Mutating a minibinder against a cupin domain

The target is a Cupin type-2 domain-containing protein from leotiomyceta.

Target sequence: MSSQELPHPKRFITDHDAEGKAIFNTSIPEEVPAKIIGCGDKFFLGYTTTESPVEFAGNKDIESYGRYLENLPGVVIPGGTVLRFVDMRPGGVSPMHRTVSLDYGVVLEGQVIVRLDSGESRLMRRGDVTIQRGTMHEWENASKTEWARMMYVLQDSKPLTVGGKELGEDYGKGMEDVRPSGN

Starting binder: QYTDAELDALVERSYERYLDNPDSPELRRDYRDYLQMAYNRVREYRARGDDENSEFARKYGGGFI

In silico complex, binder last:
Amino acid sequence: MSSQELPHPKRFITDHDAEGKAIFNTSIPEEVPAKIIGCGDKFFLGYTTTESPVEFAGNKDIESYGRYLENLPGVVIPGGTVLRFVDMRPGGVSPMHRTVSLDYGVVLEGQVIVRLDSGESRLMRRGDVTIQRGTMHEWENASKTEWARMMYVLQDSKPLTVGGKELGEDYGKGMEDVRPSGN
Amino acid sequence: QYTDAELDALVERSYERYLDNPDSPELRRDYRDYLQMAYNRVREYRARGDDENSEFARKYGGGFI
């Protein structure tokens, strides 16, 4: 029996009116569209920025995000950030992978296991956070019956060398829906 | 060597077997290995300039976080 999928997330983008009062910008639909990947997992591109500090003048960030919704970015945007939701199907497992990035990941629904290439793992419950520092890892939905949701915010990082080896991007992903970061 | 259709079927079958017996380390490993193989195959296609626009490439062509 398939379990019930989670409702698509919404995200609310703020803006300013002509007098500088805060309002909501609704130029982009507030429900985030899903991209189905793997064996039925869902990716949701929640926001992007392309520089730090972020430039809000002229809605530059909102316009850039709108373009990325039409042509999805890589996991990491050099000089910027990516906010992404991932819905993991029951019992789902990601491939082992590494990006050259700092990744904040939080469980929004269900329970998720993070495993590192050392063999160490942690069971994460709603509200628990990983801080991935360019580390090789995989994700698993700990429930065999319920969907899980993670939210990730990723920013690029400087390359790290350990034991004389530069630890670069390493994964077996296809690139159709997520471009390599360029690392 | 598996065709794309055969590998896709192996991923789906190994997933179902794993869910039917979730305490088996062997079944979990089989599922994970076939899944990894499928994702690596699309990476290889793109590295060779084979811009495969098949259902297989769409299914296994996503990135990971």

All structures here are computed, and every verdict on binding comes from a prediction of the interface rather than a measurement.

The first trial, L35H in the binder's second helix, is expected to hurt. Neither the starting design nor the mutant settles into a reliable position on the target, so contacts cannot explain why. The starting design remains the parent sequence.

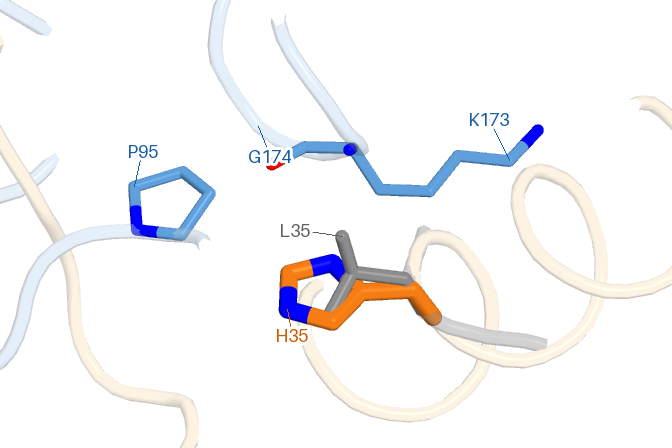
L35H near target Pro95, Lys173 and Gly174, with the old binder overlaid on the new pose, the old side chain gray, the new one orange and target residues blue. Only one of the repeated predictions is pictured each time, with dashes for its possible hydrogen bonds; the text goes by what most predictions agree on, which may be fewer bonds.

Trial 2 combines E12D, L19Y, L35R and F64W, and predicted affinity falls. The binder still has no dependable placement, and no single mutation can be blamed.

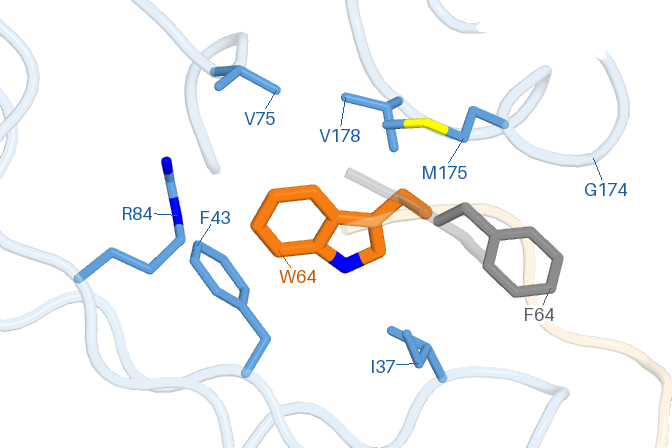
F64W among target residues including Ile37, Phe43, Val75 and Arg84, with the old binder overlaid on the new pose.

L19M, in the first helix, is predicted to weaken binding in trial 3. Methionine is a more flexible hydrophobe than leucine, but with the docking uncertain I cannot say whether that matters.

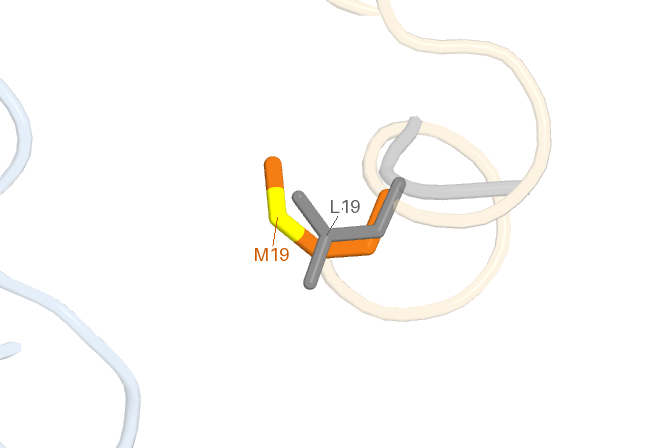
L19M, with the old binder overlaid on the new pose and no target residue close enough to draw.

With V42A in trial 4, the binder is less likely to bind, by the model. The mutation trims a side chain in the second helix, and again there is no trustworthy interface to interpret.

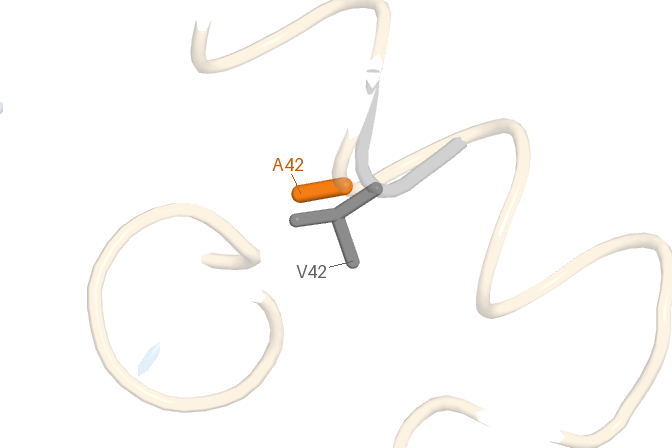
V42A, with the old binder overlaid on the new pose and no target residue within drawing range.

Trial 5 makes R32K in the second helix, and predicted affinity rises. The binder now docks convincingly, with its Lys32 lying against target Val93 and forming a salt bridge with target Glu138. Both arginine and lysine are positive, so the advantage may lie in lysine's slimmer tip, though the arginine version offers no reliable contacts for comparison. This becomes the parent sequence.

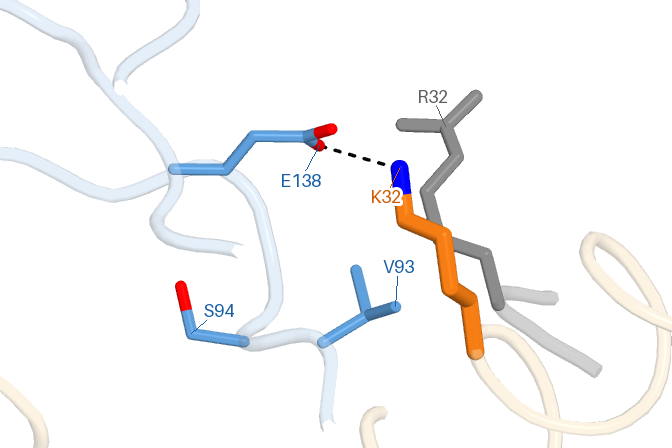
R32K beside target Val93, Ser94 and Glu138.

In trial 6, K59R in the third helix is predicted to be tolerated. Binder Lys59 rests against target Gly38 and makes a backbone-to-backbone hydrogen bond with it. Arginine keeps that bond and trades the packing for further hydrogen bonding to the glycine's backbone. A main-chain link need not depend on which basic side chain is present, which may explain the indifference. The parent sequence keeps lysine.

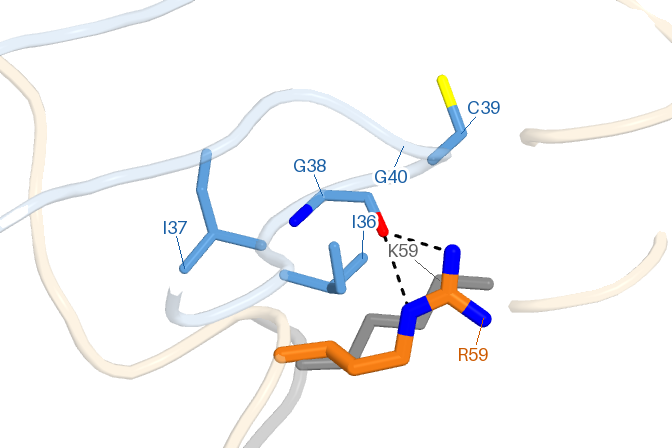
K59R alongside the target segment from Ile36 to Gly40.

Y60R, in trial 7, leaves predicted affinity about level. Like the tyrosine, binder Arg60 leans on target Gly38, and it adds a hydrogen bond to that residue's backbone. Binder Phe64 reaches target Cys39, but binder Tyr2 leaves target Pro180, among other shifts. Gains and losses seem to cancel, and the mutation is not kept.

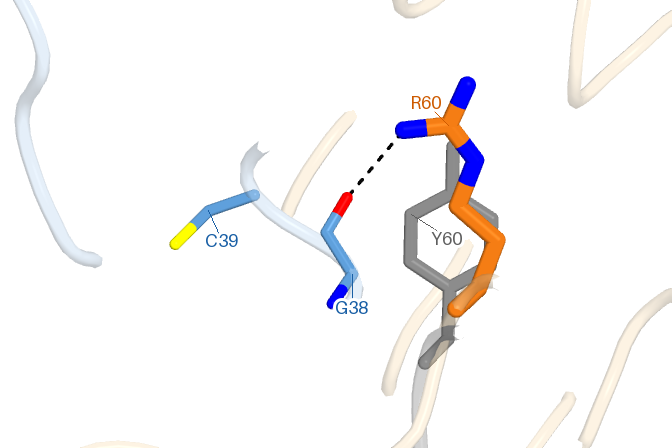
Y60R next to target Gly38 and Cys39.

Trial 8 puts Y60H at the same position, with no appreciable change in predicted binding. The smaller ring still touches target Gly38, suggesting that this contact does not require tyrosine. As in the previous two trials, binder Arg43 loses its salt bridge with target Glu169 at no evident net cost. The parent sequence stands.

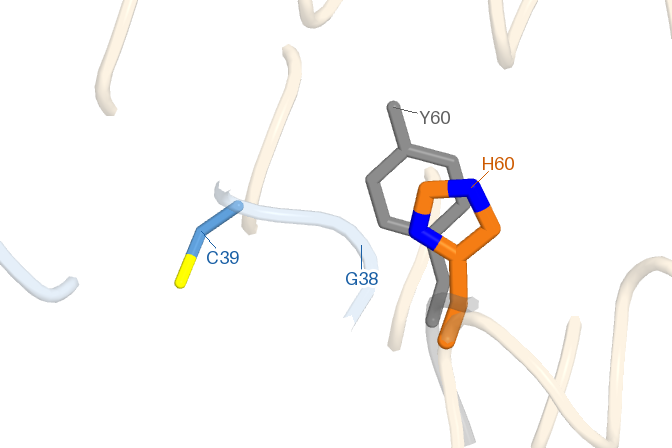
Y60H next to target Gly38 and Cys39.

Together, E6Y, D33F, R43W and Y60S are predicted to be damaging in trial 9. In the parent sequence, binder Glu6 and Arg43 form salt bridges with target Arg179 and Glu169, while binder Asp33 and Tyr60 touch target Met175 and Gly38. The mutant no longer docks reliably. Replacing three charged residues with bulky aromatics may be too disruptive, but the effects cannot be separated.

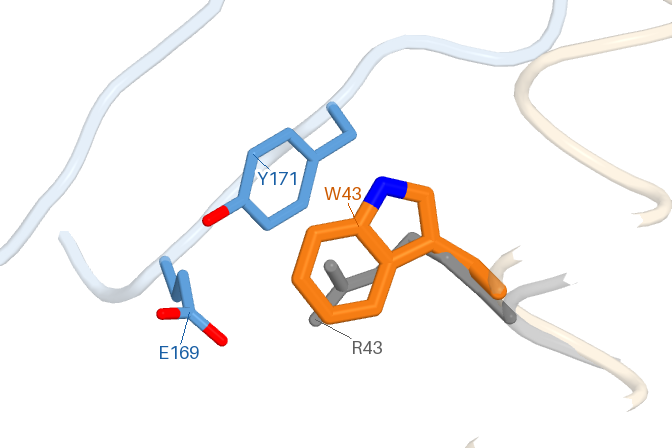
R43W near target Glu169 and Tyr171, with the variant overlaid on the earlier design's pose.

Trial 10 brings in R28K, R43M, F64Y and I65V, a set that is expected to help. Binder Arg28 paired with target Glu138 and Glu140 and touched Val93, but also sat near the like charge of target Arg115. Lys28 keeps only the Glu140 bridge, and binder Lys32 now lies near Arg115. Binder Met43 gives up the Glu169 bridge but still packs against target Tyr171, a natural partner for a nonpolar chain.

At the binder's tail, Tyr64 adds target Ser94 to the phenylalanine's contacts with Pro95 and His97. The smaller Val65 loses target Phe43 but stays against Arg84, Tyr152 and Leu154, with its backbone still hydrogen-bonded to His97, His137 and Trp139. No one mutation can take the credit, and all four enter the parent sequence.

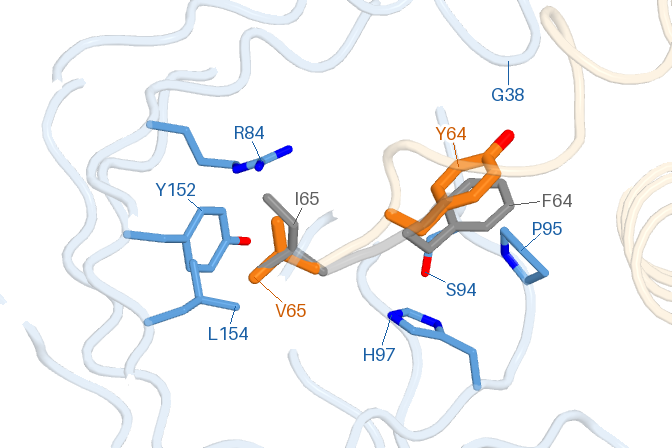
I65V and F64Y among target residues including Arg84, Ser94, Pro95, His97, Tyr152 and Leu154.

Y18E, K32L, D33N and K59P make up trial 11, and predicted affinity falls steeply. The binder's placement becomes uncertain, and there are several plausible reasons. Glutamate removes the binder's Tyr18 ring from target Gly91 and Lys144, leucine cannot reproduce the salt bridge from binder Lys32 to target Glu138, and proline may distort the third helix where it meets target Gly38. Even the mild change at binder position 33 alters a residue that touches target Met175. None is carried forward.

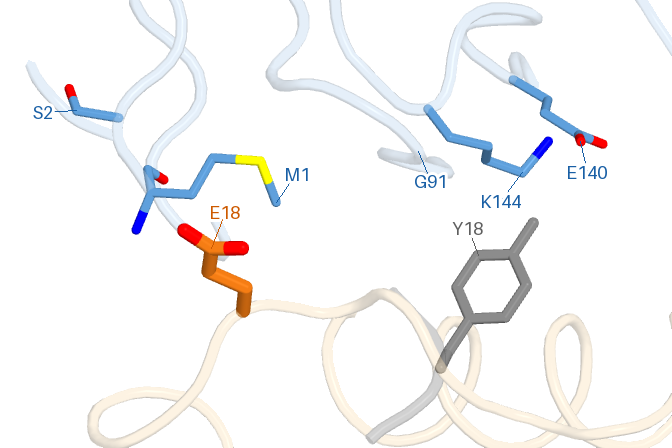
Y18E near target residues including Gly91, Glu140 and Lys144, with the variant overlaid on the earlier design's pose.

Trial 12, with Y15F, Y18W, M43K and Y64F, is predicted to weaken binding greatly. Again no convincing pose survives. In the parent sequence, binder Tyr15 hydrogen-bonds to the backbone of target Pro90 and binder Tyr18 to target Lys144, so losing their hydroxyls could matter. The set also puts a charge back beside target Tyr171 and restores binder Phe64, but both features were compatible with docking earlier, making the first-helix tyrosines the likelier suspects.

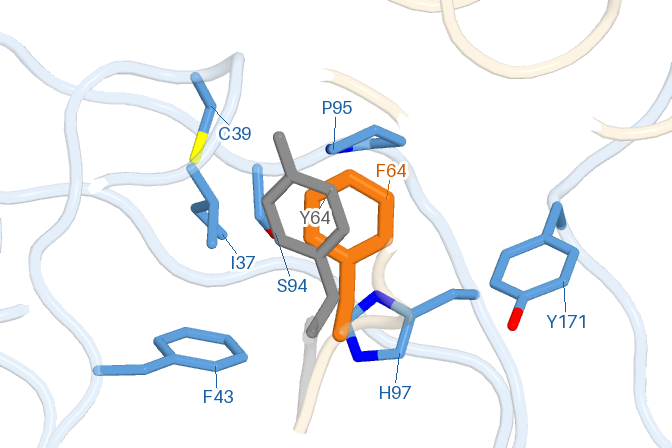
Y64F among target residues including Phe43, Ser94, Pro95 and His97.

The single mutation Q36R in trial 13 is expected to hurt badly. From the second helix, binder Gln36 nestles against target Pro95, Met96 and Met175 and hydrogen-bonds to the Met96 backbone. Arginine loses that bond and only grazes target Met96, Glu138 and Met175, while binder Tyr31 and Asp33 lose their packing on target Val93 and Met175. A long, charged side chain appears ill suited to a spot that holds a neutral amide. Glutamine stays.

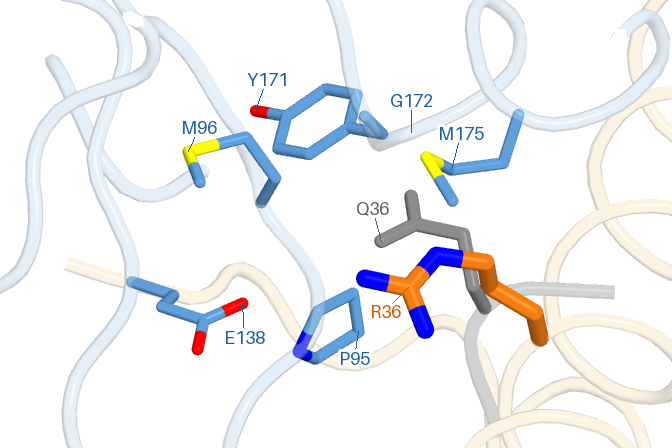
Q36R with target residues including Pro95, Met96, Glu138 and Met175.

Trial 14 combines Y2W, Y31V, Y34F and Q36N, and the result is less likely to bind, by the model. The binder shifts on the target. Its Val31 still touches target Val93 but lacks the tyrosine's hydrogen bond to that backbone and its contact with target Cys39. Binder Asn36 touches only target Pro95, and binder Phe34 moves from target Pro180 to Met175, losing a hydrogen bond to Asn183. Binder Trp2 meets target Pro180 instead of Val178 and Arg179. The lost hydrogen bonds may account for the decline, though the shift blurs individual effects. The parent sequence is unchanged.

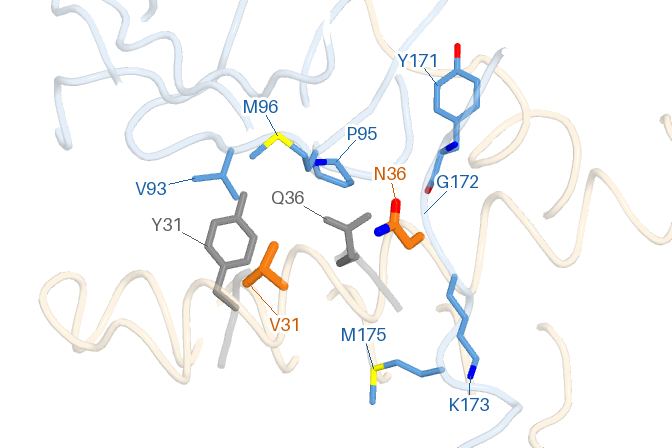
Q36N and Y31V near target residues including Val93, Pro95, Met96 and Met175.

Trial 15 returns to L35H, which is predicted to strengthen binding greatly. Binder Leu35 simply lay across target Val93, Ser94 and Pro95. Histidine keeps the proline contact and adds a hydrogen bond to the Val93 backbone, so it plausibly suits a loop offering both nonpolar surface and exposed main chain. Binder Tyr64 also exchanges its contact with target His97 for a hydrogen bond to Asp41. The same mutation was expected to hurt in trial 1, so its benefit seems to depend on the intervening mutations and the pose they support. It joins the parent sequence.

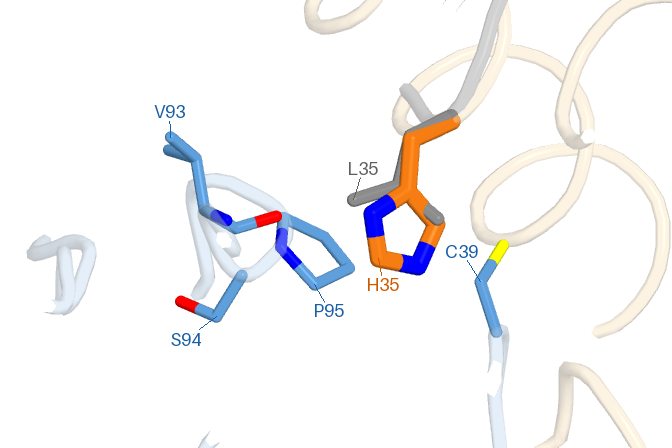
L35H with target Cys39, Val93, Ser94 and Pro95.

In trial 16, Q36N alone sends predicted affinity sharply down. Binder Asn36 keeps the hydrogen bond to the backbone of target Met96 but loses glutamine's packing against target Pro95, Met96 and Gly172. The hydrogen bonds from binder Glu44 to target Tyr171 and from binder Tyr64 to target Asp41 also disappear. Taken with Q36R, this suggests that the site needs both glutamine's amide and its particular length. The mutation is dropped.

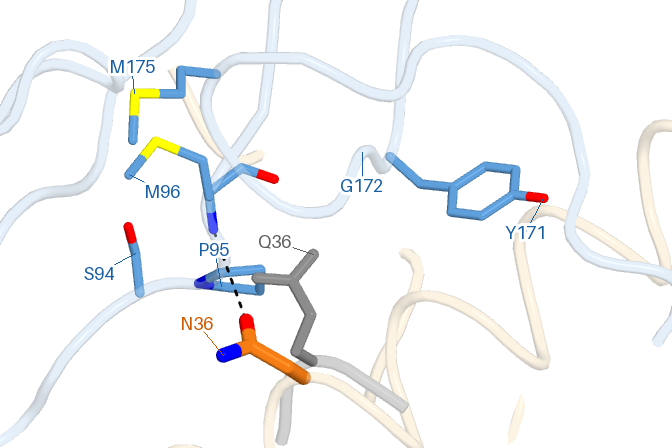
Q36N with target residues including Pro95, Met96, Tyr171 and Gly172.

The best design is the one from trial 15, carrying R28K, R32K, L35H, R43M, F64Y and I65V. It has a confidently modelled interface and is predicted to bind far better than the starting design.

Final binder: QYTDAELDALVERSYERYLDNPDSPELKRDYKDYHQMAYNRVMEYRARGDDENSEFARKYGGGYV

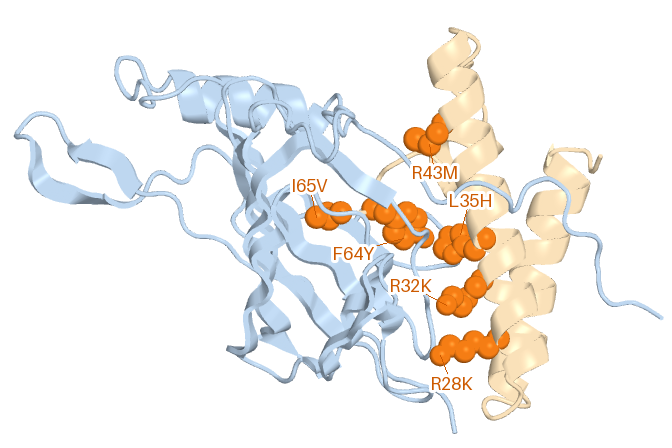
The whole final complex, with the target pale blue, the binder pale orange and side chains that differ from the start as orange spheres.

For this target, the predictions favor a helix laid along the loop from Gly92 to Met96, with side chains that both pack against it and hydrogen-bond to its backbone. Binder Gln36 and, once the pose is established, His35 have the clearest support, with Tyr31 playing a similar part. Lysine is preferred to arginine at binder position 32, opposite target Glu138. Binder Lys28 supplies a matching charge for target Glu140, although it was only tested within a group.

Around this center, the modelled interface uses binder Tyr15 and Tyr18 against target Arg89 to Gly91 and Lys144, and binder Tyr39, Asn40, Met43 and Glu44 against target Tyr171. The binder's tail offers an aromatic ring at position 64 to target Pro95 and a branched hydrophobe at 65 to target Tyr152 and Leu154, with its backbone held by target His97, His137 and Trp139. Binder positions 59 and 60 allow some variation. The predictions argue most directly against arginine or asparagine at binder position 36 and, more tentatively, against removing the positive charge at 32 or the tyrosines at 15, 18 and 31.